Changing a nanobody against a DUF4262 protein

The target was a DUF4262 domain-containing protein from Micrococcaceae, possibly a single domain of it. The modelled binding site spanned a helical stretch, neighbouring strands and their loops, with a mix of hydrophobic, polar and charged residues.

Target sequence: MCNGITREQINAKTNRHIQEYGRSIVYVEADATSGSYGYTVGLSKVGHPEFLVRGMGPEDTMQMLNGFSESVLSRGEKFGQGHTANWKDGSLLFFSTVSGRLHLLIPAAYSRYAQRTRLLEISFVGEDVPYSVLAARKN

Starting nanobody: QLQLVESGGGLVQAGGSLRLSCTASGSVYSMGWFRQGPGKEREFVAYINWDTGRKYYADSVKGRFTISRDNAKNTLYLQMNSLKSEDTAVYYCAAHETPTFGRQVWGKGTRVTVSS

All structures were computed, and every statement about binding came from a prediction, not a measurement. Residues are numbered sequentially along each chain, not by an antibody scheme. A script chose the substitutions and applied each step to the best design so far, initially the starting nanobody, which could not be placed reliably on the target.

The first step, F101W in the binder's third variable loop (CDR3), weakened the modelled interaction. Neither version had a dependable pose, so contacts could not explain why the larger ring fared worse. Phe101 stayed.

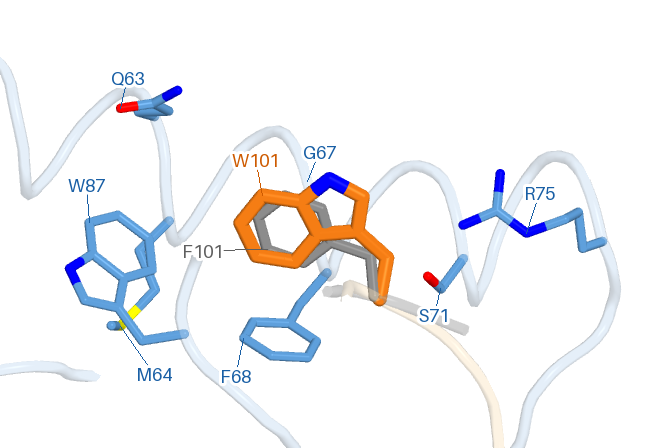
F101W, with the old side chain gray, the new one orange and target residues blue, including Met64, Phe68 and Trp87. The close-ups each come from a single predicted structure, whose polar contacts are dashed; the discussion ignores those that don't recur across predictions.

Next, T52N in CDR2 came with T98Y and T100L in CDR3, and the modelled interaction grew stronger. The nanobody now settled into a pose, with its Leu100 against target Trp87 and Lys88, while its Asn52 and Tyr98 made no consistent contact. Leucine suits an aromatic ring and the hydrocarbon stem of a lysine, but no single substitution could be credited. All three were carried forward.

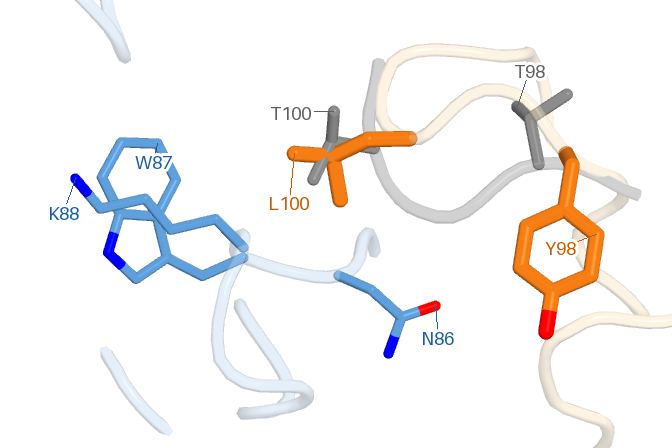
T100L and T98Y, with target Asn86, Trp87 and Lys88.

Y29D, in CDR1, gave a weaker predicted interaction and was dropped. The tyrosine had rested against target Asn86, whereas with aspartate the placement became uncertain. A short, charged side chain probably could not replace the ring's broad packing surface.

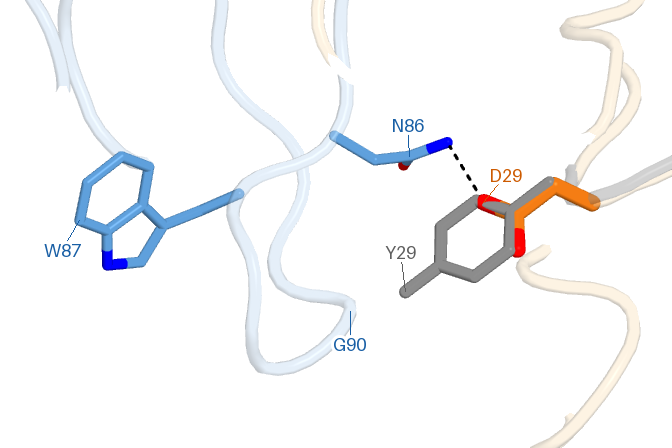
Y29D, with target Asn86, Trp87 and Gly90.

With G102S in CDR3, the modelled interaction strengthened, and the serine was kept. Glycine had grazed target Arg75 and Glu77; serine also brushed Phe79, Thr84 and Ala85. Nearby, binder His96 gained a hydrogen bond to the backbone of target Ala85, and binder Pro99 met target Arg75. Binder Leu100 left target Trp87 but formed a backbone hydrogen bond to Arg75. Being less flexible than glycine, serine may have helped by shaping the loop.

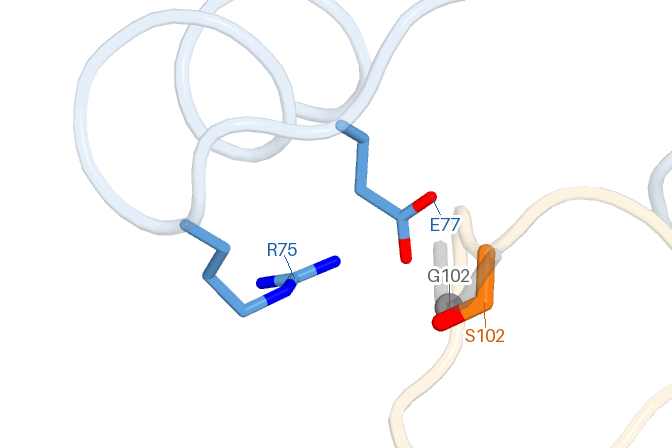
G102S, with target Arg75 and Glu77.

L100N made the modelled interaction far weaker. Leucine had lain against target Asn86 and Lys88, and the asparagine variant had no reliable pose. The two side chains are similar in size, which suggested that leucine's hydrophobic character mattered. Leu100 remained.

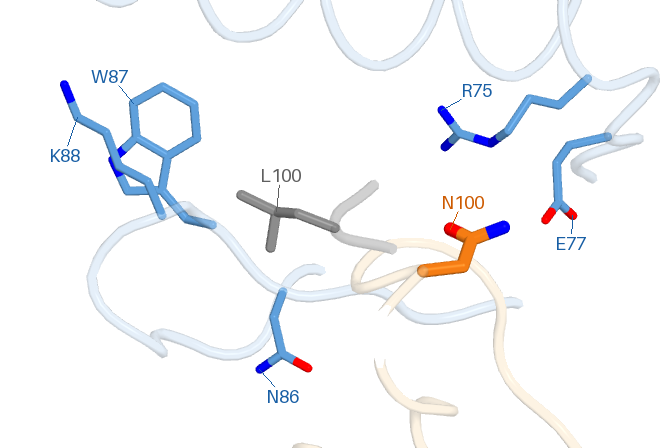
L100N, laid onto the earlier design's pose, with target Arg75, Asn86, Trp87 and Lys88.

E97R reversed a charge in CDR3 and left the predicted interaction about the same. Neither side chain touched the target consistently. Binder Leu100 exchanged target Asn86 for Trp87, and a backbone hydrogen bond to target Arg75 passed from binder Leu100 to Phe101. Gains and losses apparently balanced, and Glu97 was retained.

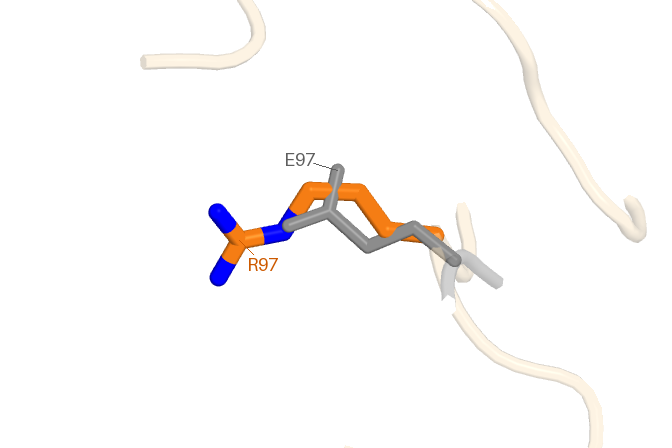
E97R, with no target residue near enough to draw.

After Q104F, late in CDR3, the modelled interaction was much weaker. Glutamine had packed against target His83 and bonded to the backbone of Thr84 through both its main chain and its side chain. Phenylalanine's ring cannot make the second bond, a possible reason why the variant lost its defined pose. Gln104 stayed.

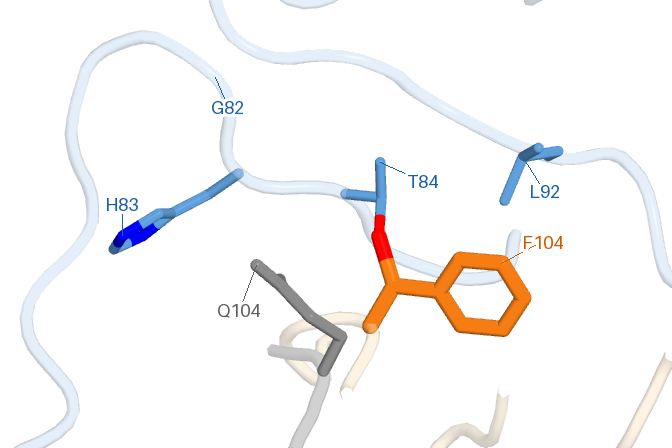
Q104F, with target Gly82, His83, Thr84 and Leu92.

One position earlier, R103H weakened the modelled interaction and was set aside. Arginine had formed a salt bridge with target Glu77, bonded to the backbone of Lys78 and lain against Phe79 and His83. The shorter, mostly neutral histidine reached only Glu77, through packing and a hydrogen bond. Binder His96 also lost its bonds to target Thr84 and Ala85, and new packing elsewhere seemingly did not compensate.

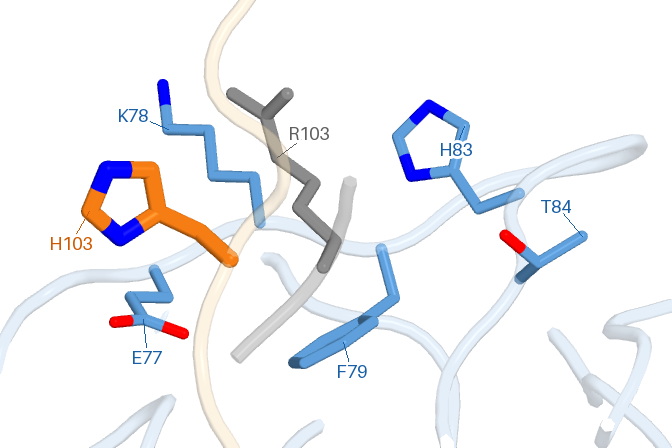
R103H, with target Glu77, Lys78, Phe79 and His83.

The predicted interaction became far weaker with F101G. The phenyl ring had sat against target Gly67 and Phe68 on the helix and Trp87 on a strand; without it, no dependable pose emerged. A glycine on a target helix leaves room for a ring to approach, so Phe101 probably served as an anchor among aromatic neighbours. It was retained.

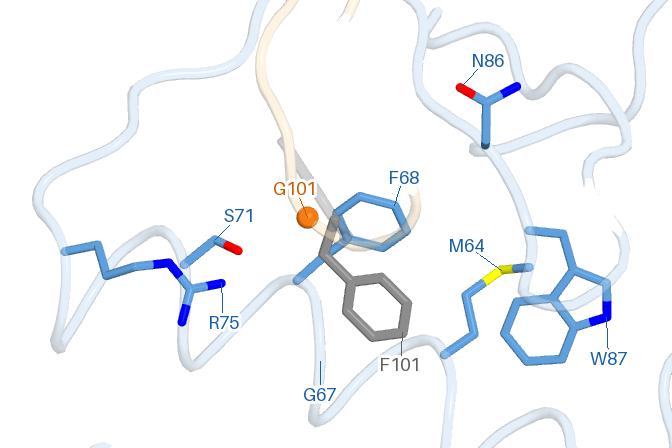
F101G, with target Met64, Gly67, Phe68 and Trp87.

R54K, in CDR2, made no appreciable difference to the modelled interaction. Arginine's salt bridge to target Glu127 disappeared, and lysine found no lasting partner. The bridge probably contributed little, as is common for charge pairs exposed to water. The best design so far kept Arg54.

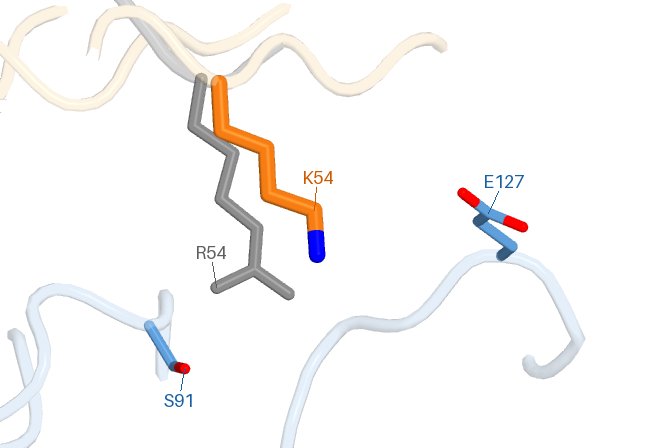
R54K, with target Ser91 and Glu127.

In the same loop, W50F strengthened the modelled interaction and was carried forward. Neither ring made steady contact with the target. Binder Tyr56 replaced Phe44 against target Val125, and binder Leu100 moved off target Asn86, but these shifts did not clearly explain the gain.

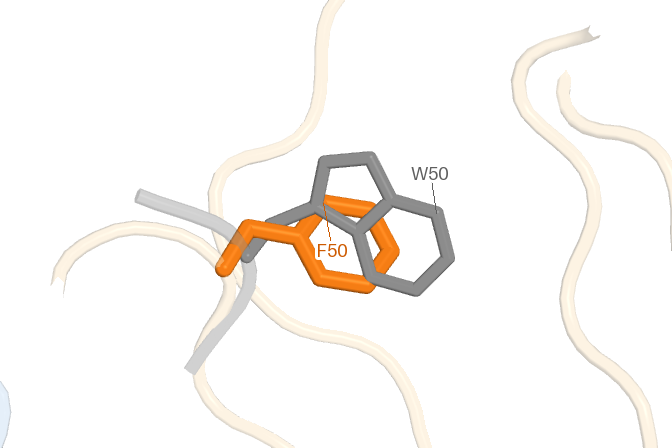
W50F, with no target residue near enough to draw.

R103A produced a stronger modelled interaction and joined the best design so far. By then the arginine no longer showed its salt bridge. Alanine gave up target Lys78 and His83, but kept a backbone hydrogen bond to Glu77 and fitted against Glu77 and Phe79. Binder Asn52 and Tyr56 gained bonds to the backbones of target Gly90 and Leu92, respectively, and binder Leu100 returned to target Trp87, although some contacts with Thr84 and Asn86 went. A very small side chain may have let the nanobody settle in a way that arginine and histidine did not.

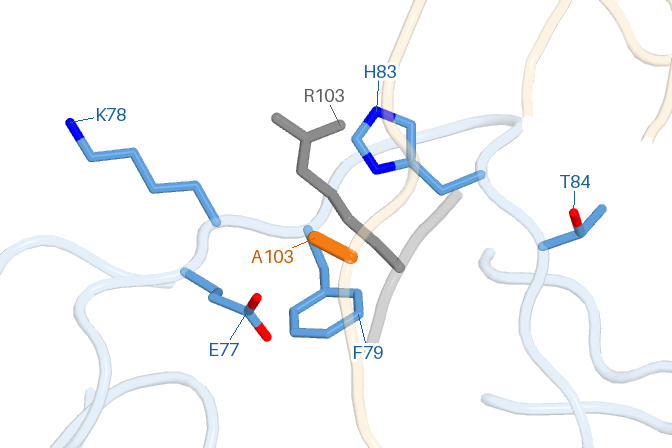
R103A, with target Glu77, Lys78, Phe79 and His83.

Together, N52T, L100V and A103R weakened the predicted interaction. Binder Thr52 lost the bond to target Gly90 and only skimmed Asp89, while the shorter Val100 held target Lys88 but not Trp87. Binder Arg103 recovered target Lys78 and His83 but lost Glu77, and binder Phe101 slipped off target Met64. The cost could not be divided among the three substitutions, and none was kept.

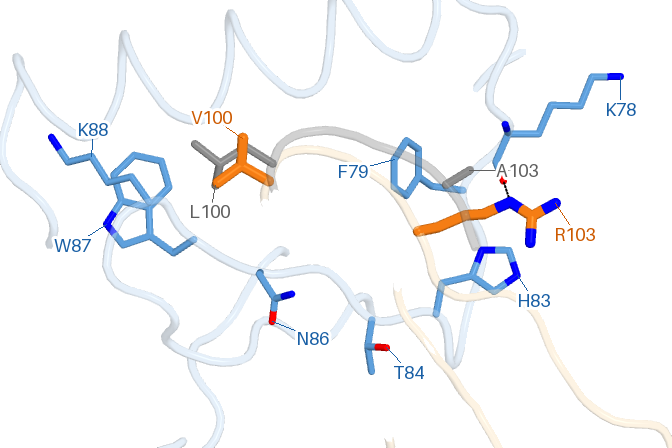
A103R and L100V, with target Lys78, Phe79, His83, Trp87 and Lys88.

The next step combined F101L, S102Y and A103I, and the modelled interaction weakened sharply. Binder Leu101 still met target Gly67 and Phe68 but no longer Met64 or Trp87. The binder's Tyr102 leaned on target Arg75, and its Ile103 added packing on target His83 but lost the backbone bond to Glu77. The bonds from binder Asn52 and Tyr56 also went. Losing the ring, crowding the loop or both may have been responsible, and the set was discarded.

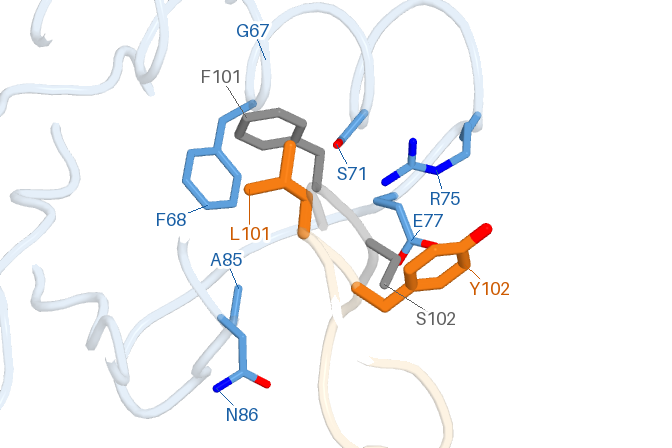
F101L and S102Y, with target Gly67, Phe68, Ser71 and Arg75.

With Y56W, just past CDR2, the predicted interaction was essentially unchanged. Tryptophan preserved the packing on target Leu92 and Val125, added Ser91, and bonded to the backbone of Val125 instead of Leu92. Binder Arg54 replaced Asn49 and Asn52 in bonding to target Gly90. This patch seemed to accept either ring, and Tyr56 stayed.

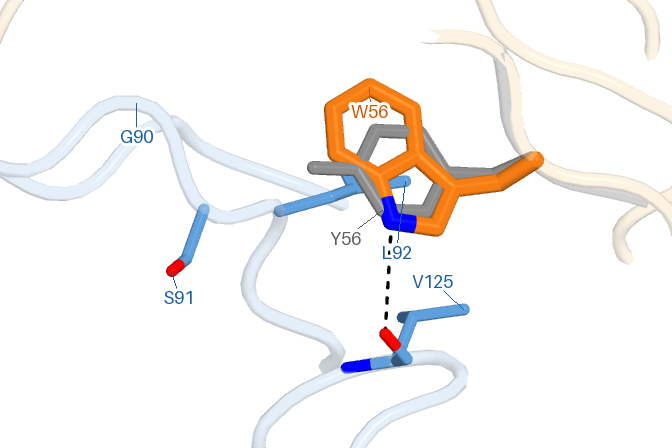
Y56W, with target Gly90, Ser91, Leu92 and Val125.

Y47Q and N49L, around the start of CDR2, were made alongside L100F, and the modelled interaction came out weaker. Binder position 47 traded packing on target Leu92 for a hydrogen bond to Asn86. Binder Leu49 touched target Gly90, but its nonpolar side chain could not keep asparagine's bond there, and binder Asn52 lost its bond too. Binder Phe100 met target Trp87 and Lys88 as leucine had. The lost polar links may have mattered, though no substitution was isolated. All were dropped.

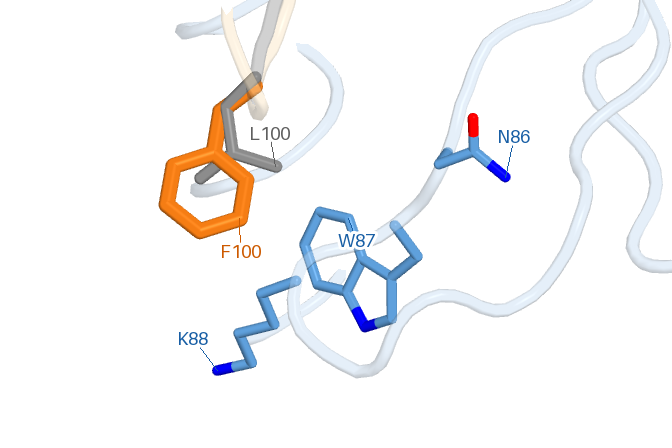
L100F, with target Asn86, Trp87 and Lys88.

On its own, L100W weakened the modelled interaction. Tryptophan kept leucine's contact with target Lys88 but not with Trp87, and binder Asn52 lost its bond to target Gly90. The double ring was perhaps too bulky to fit against both residues, and Leu100 remained.

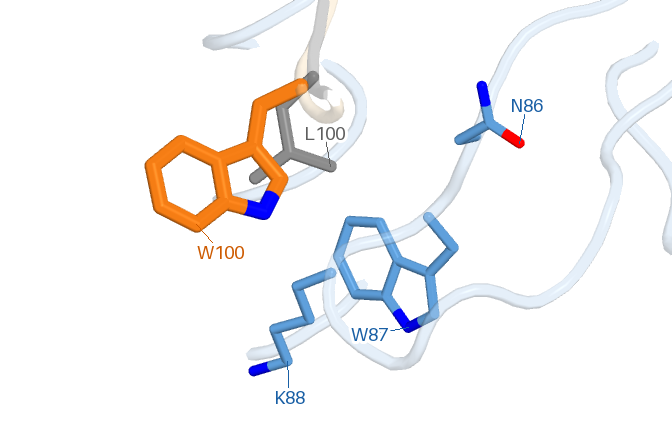
L100W, with target Asn86, Trp87 and Lys88.

P99T, in CDR3, led to a weaker predicted interaction and was not adopted. Proline had only brushed target Asn86, and threonine made no stable contact. Although some contacts appeared elsewhere, binder Asn52 and Tyr56 lost their bonds to the target backbone, and binder Leu100 left target Trp87. Proline's rigidity may have held the loop in a useful shape.

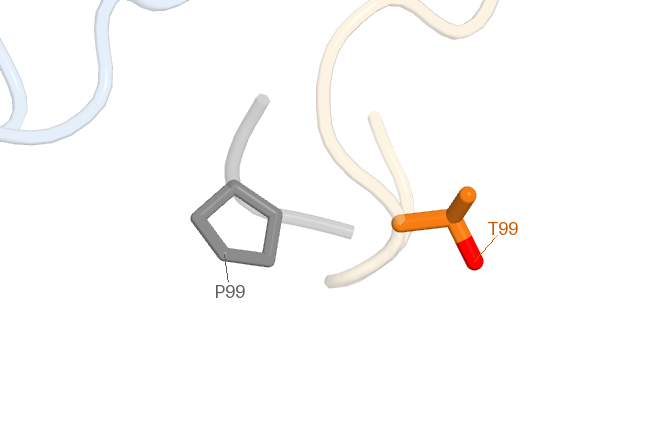
P99T, with the old binder laid onto the new pose and no target residue near enough to draw.

The best design overall was the one reached with R103A, carrying W50F, T52N, T98Y, T100L, G102S and R103A. Its modelled interaction was far stronger than that of the starting nanobody, and its interface was predicted with moderate confidence.

Final nanobody: QLQLVESGGGLVQAGGSLRLSCTASGSVYSMGWFRQGPGKEREFVAYINFDNGRKYYADSVKGRFTISRDNAKNTLYLQMNSLKSEDTAVYYCAAHEYPLFSAQVWGKGTRVTVSS

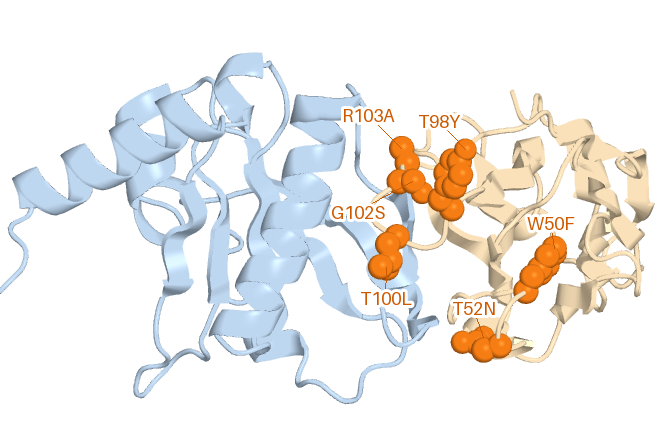
The whole final complex, with the target pale blue, the binder pale orange and side chains that differ from the start as orange spheres.

The predictions favored a binder with a hydrophobic pair in CDR3: phenylalanine at 101, spanning target Met64, Gly67, Phe68 and Trp87, and leucine at 100, against target Trp87 and Lys88. Around this pair they preferred proline at 99, serine at 102 and a small alanine at 103, next to target Glu77 and Phe79.

Along the target's strands and loops, they favored side chains able to hydrogen-bond to exposed backbone: binder His96 and Gln104 to target Thr84, binder Asn49 and Asn52 to target Gly90, and binder Tyr56 to target Leu92. Aromatic packing completed the surface, with binder Tyr29 on target Asn86, binder Phe34 on target Thr84, and binder Phe44, Tyr47 and Tyr56 around target Leu92. Tryptophan was tolerated at binder position 56, as were arginine at 97 and lysine at 54.

The predictions argued against removing or enlarging the binder's ring at 101, placing a polar or very bulky residue at 100, and using aspartate at 29, threonine at 99, histidine at 103 or phenylalanine at 104. Across CDR3, fit and loop shape appeared to matter more than added size or charge.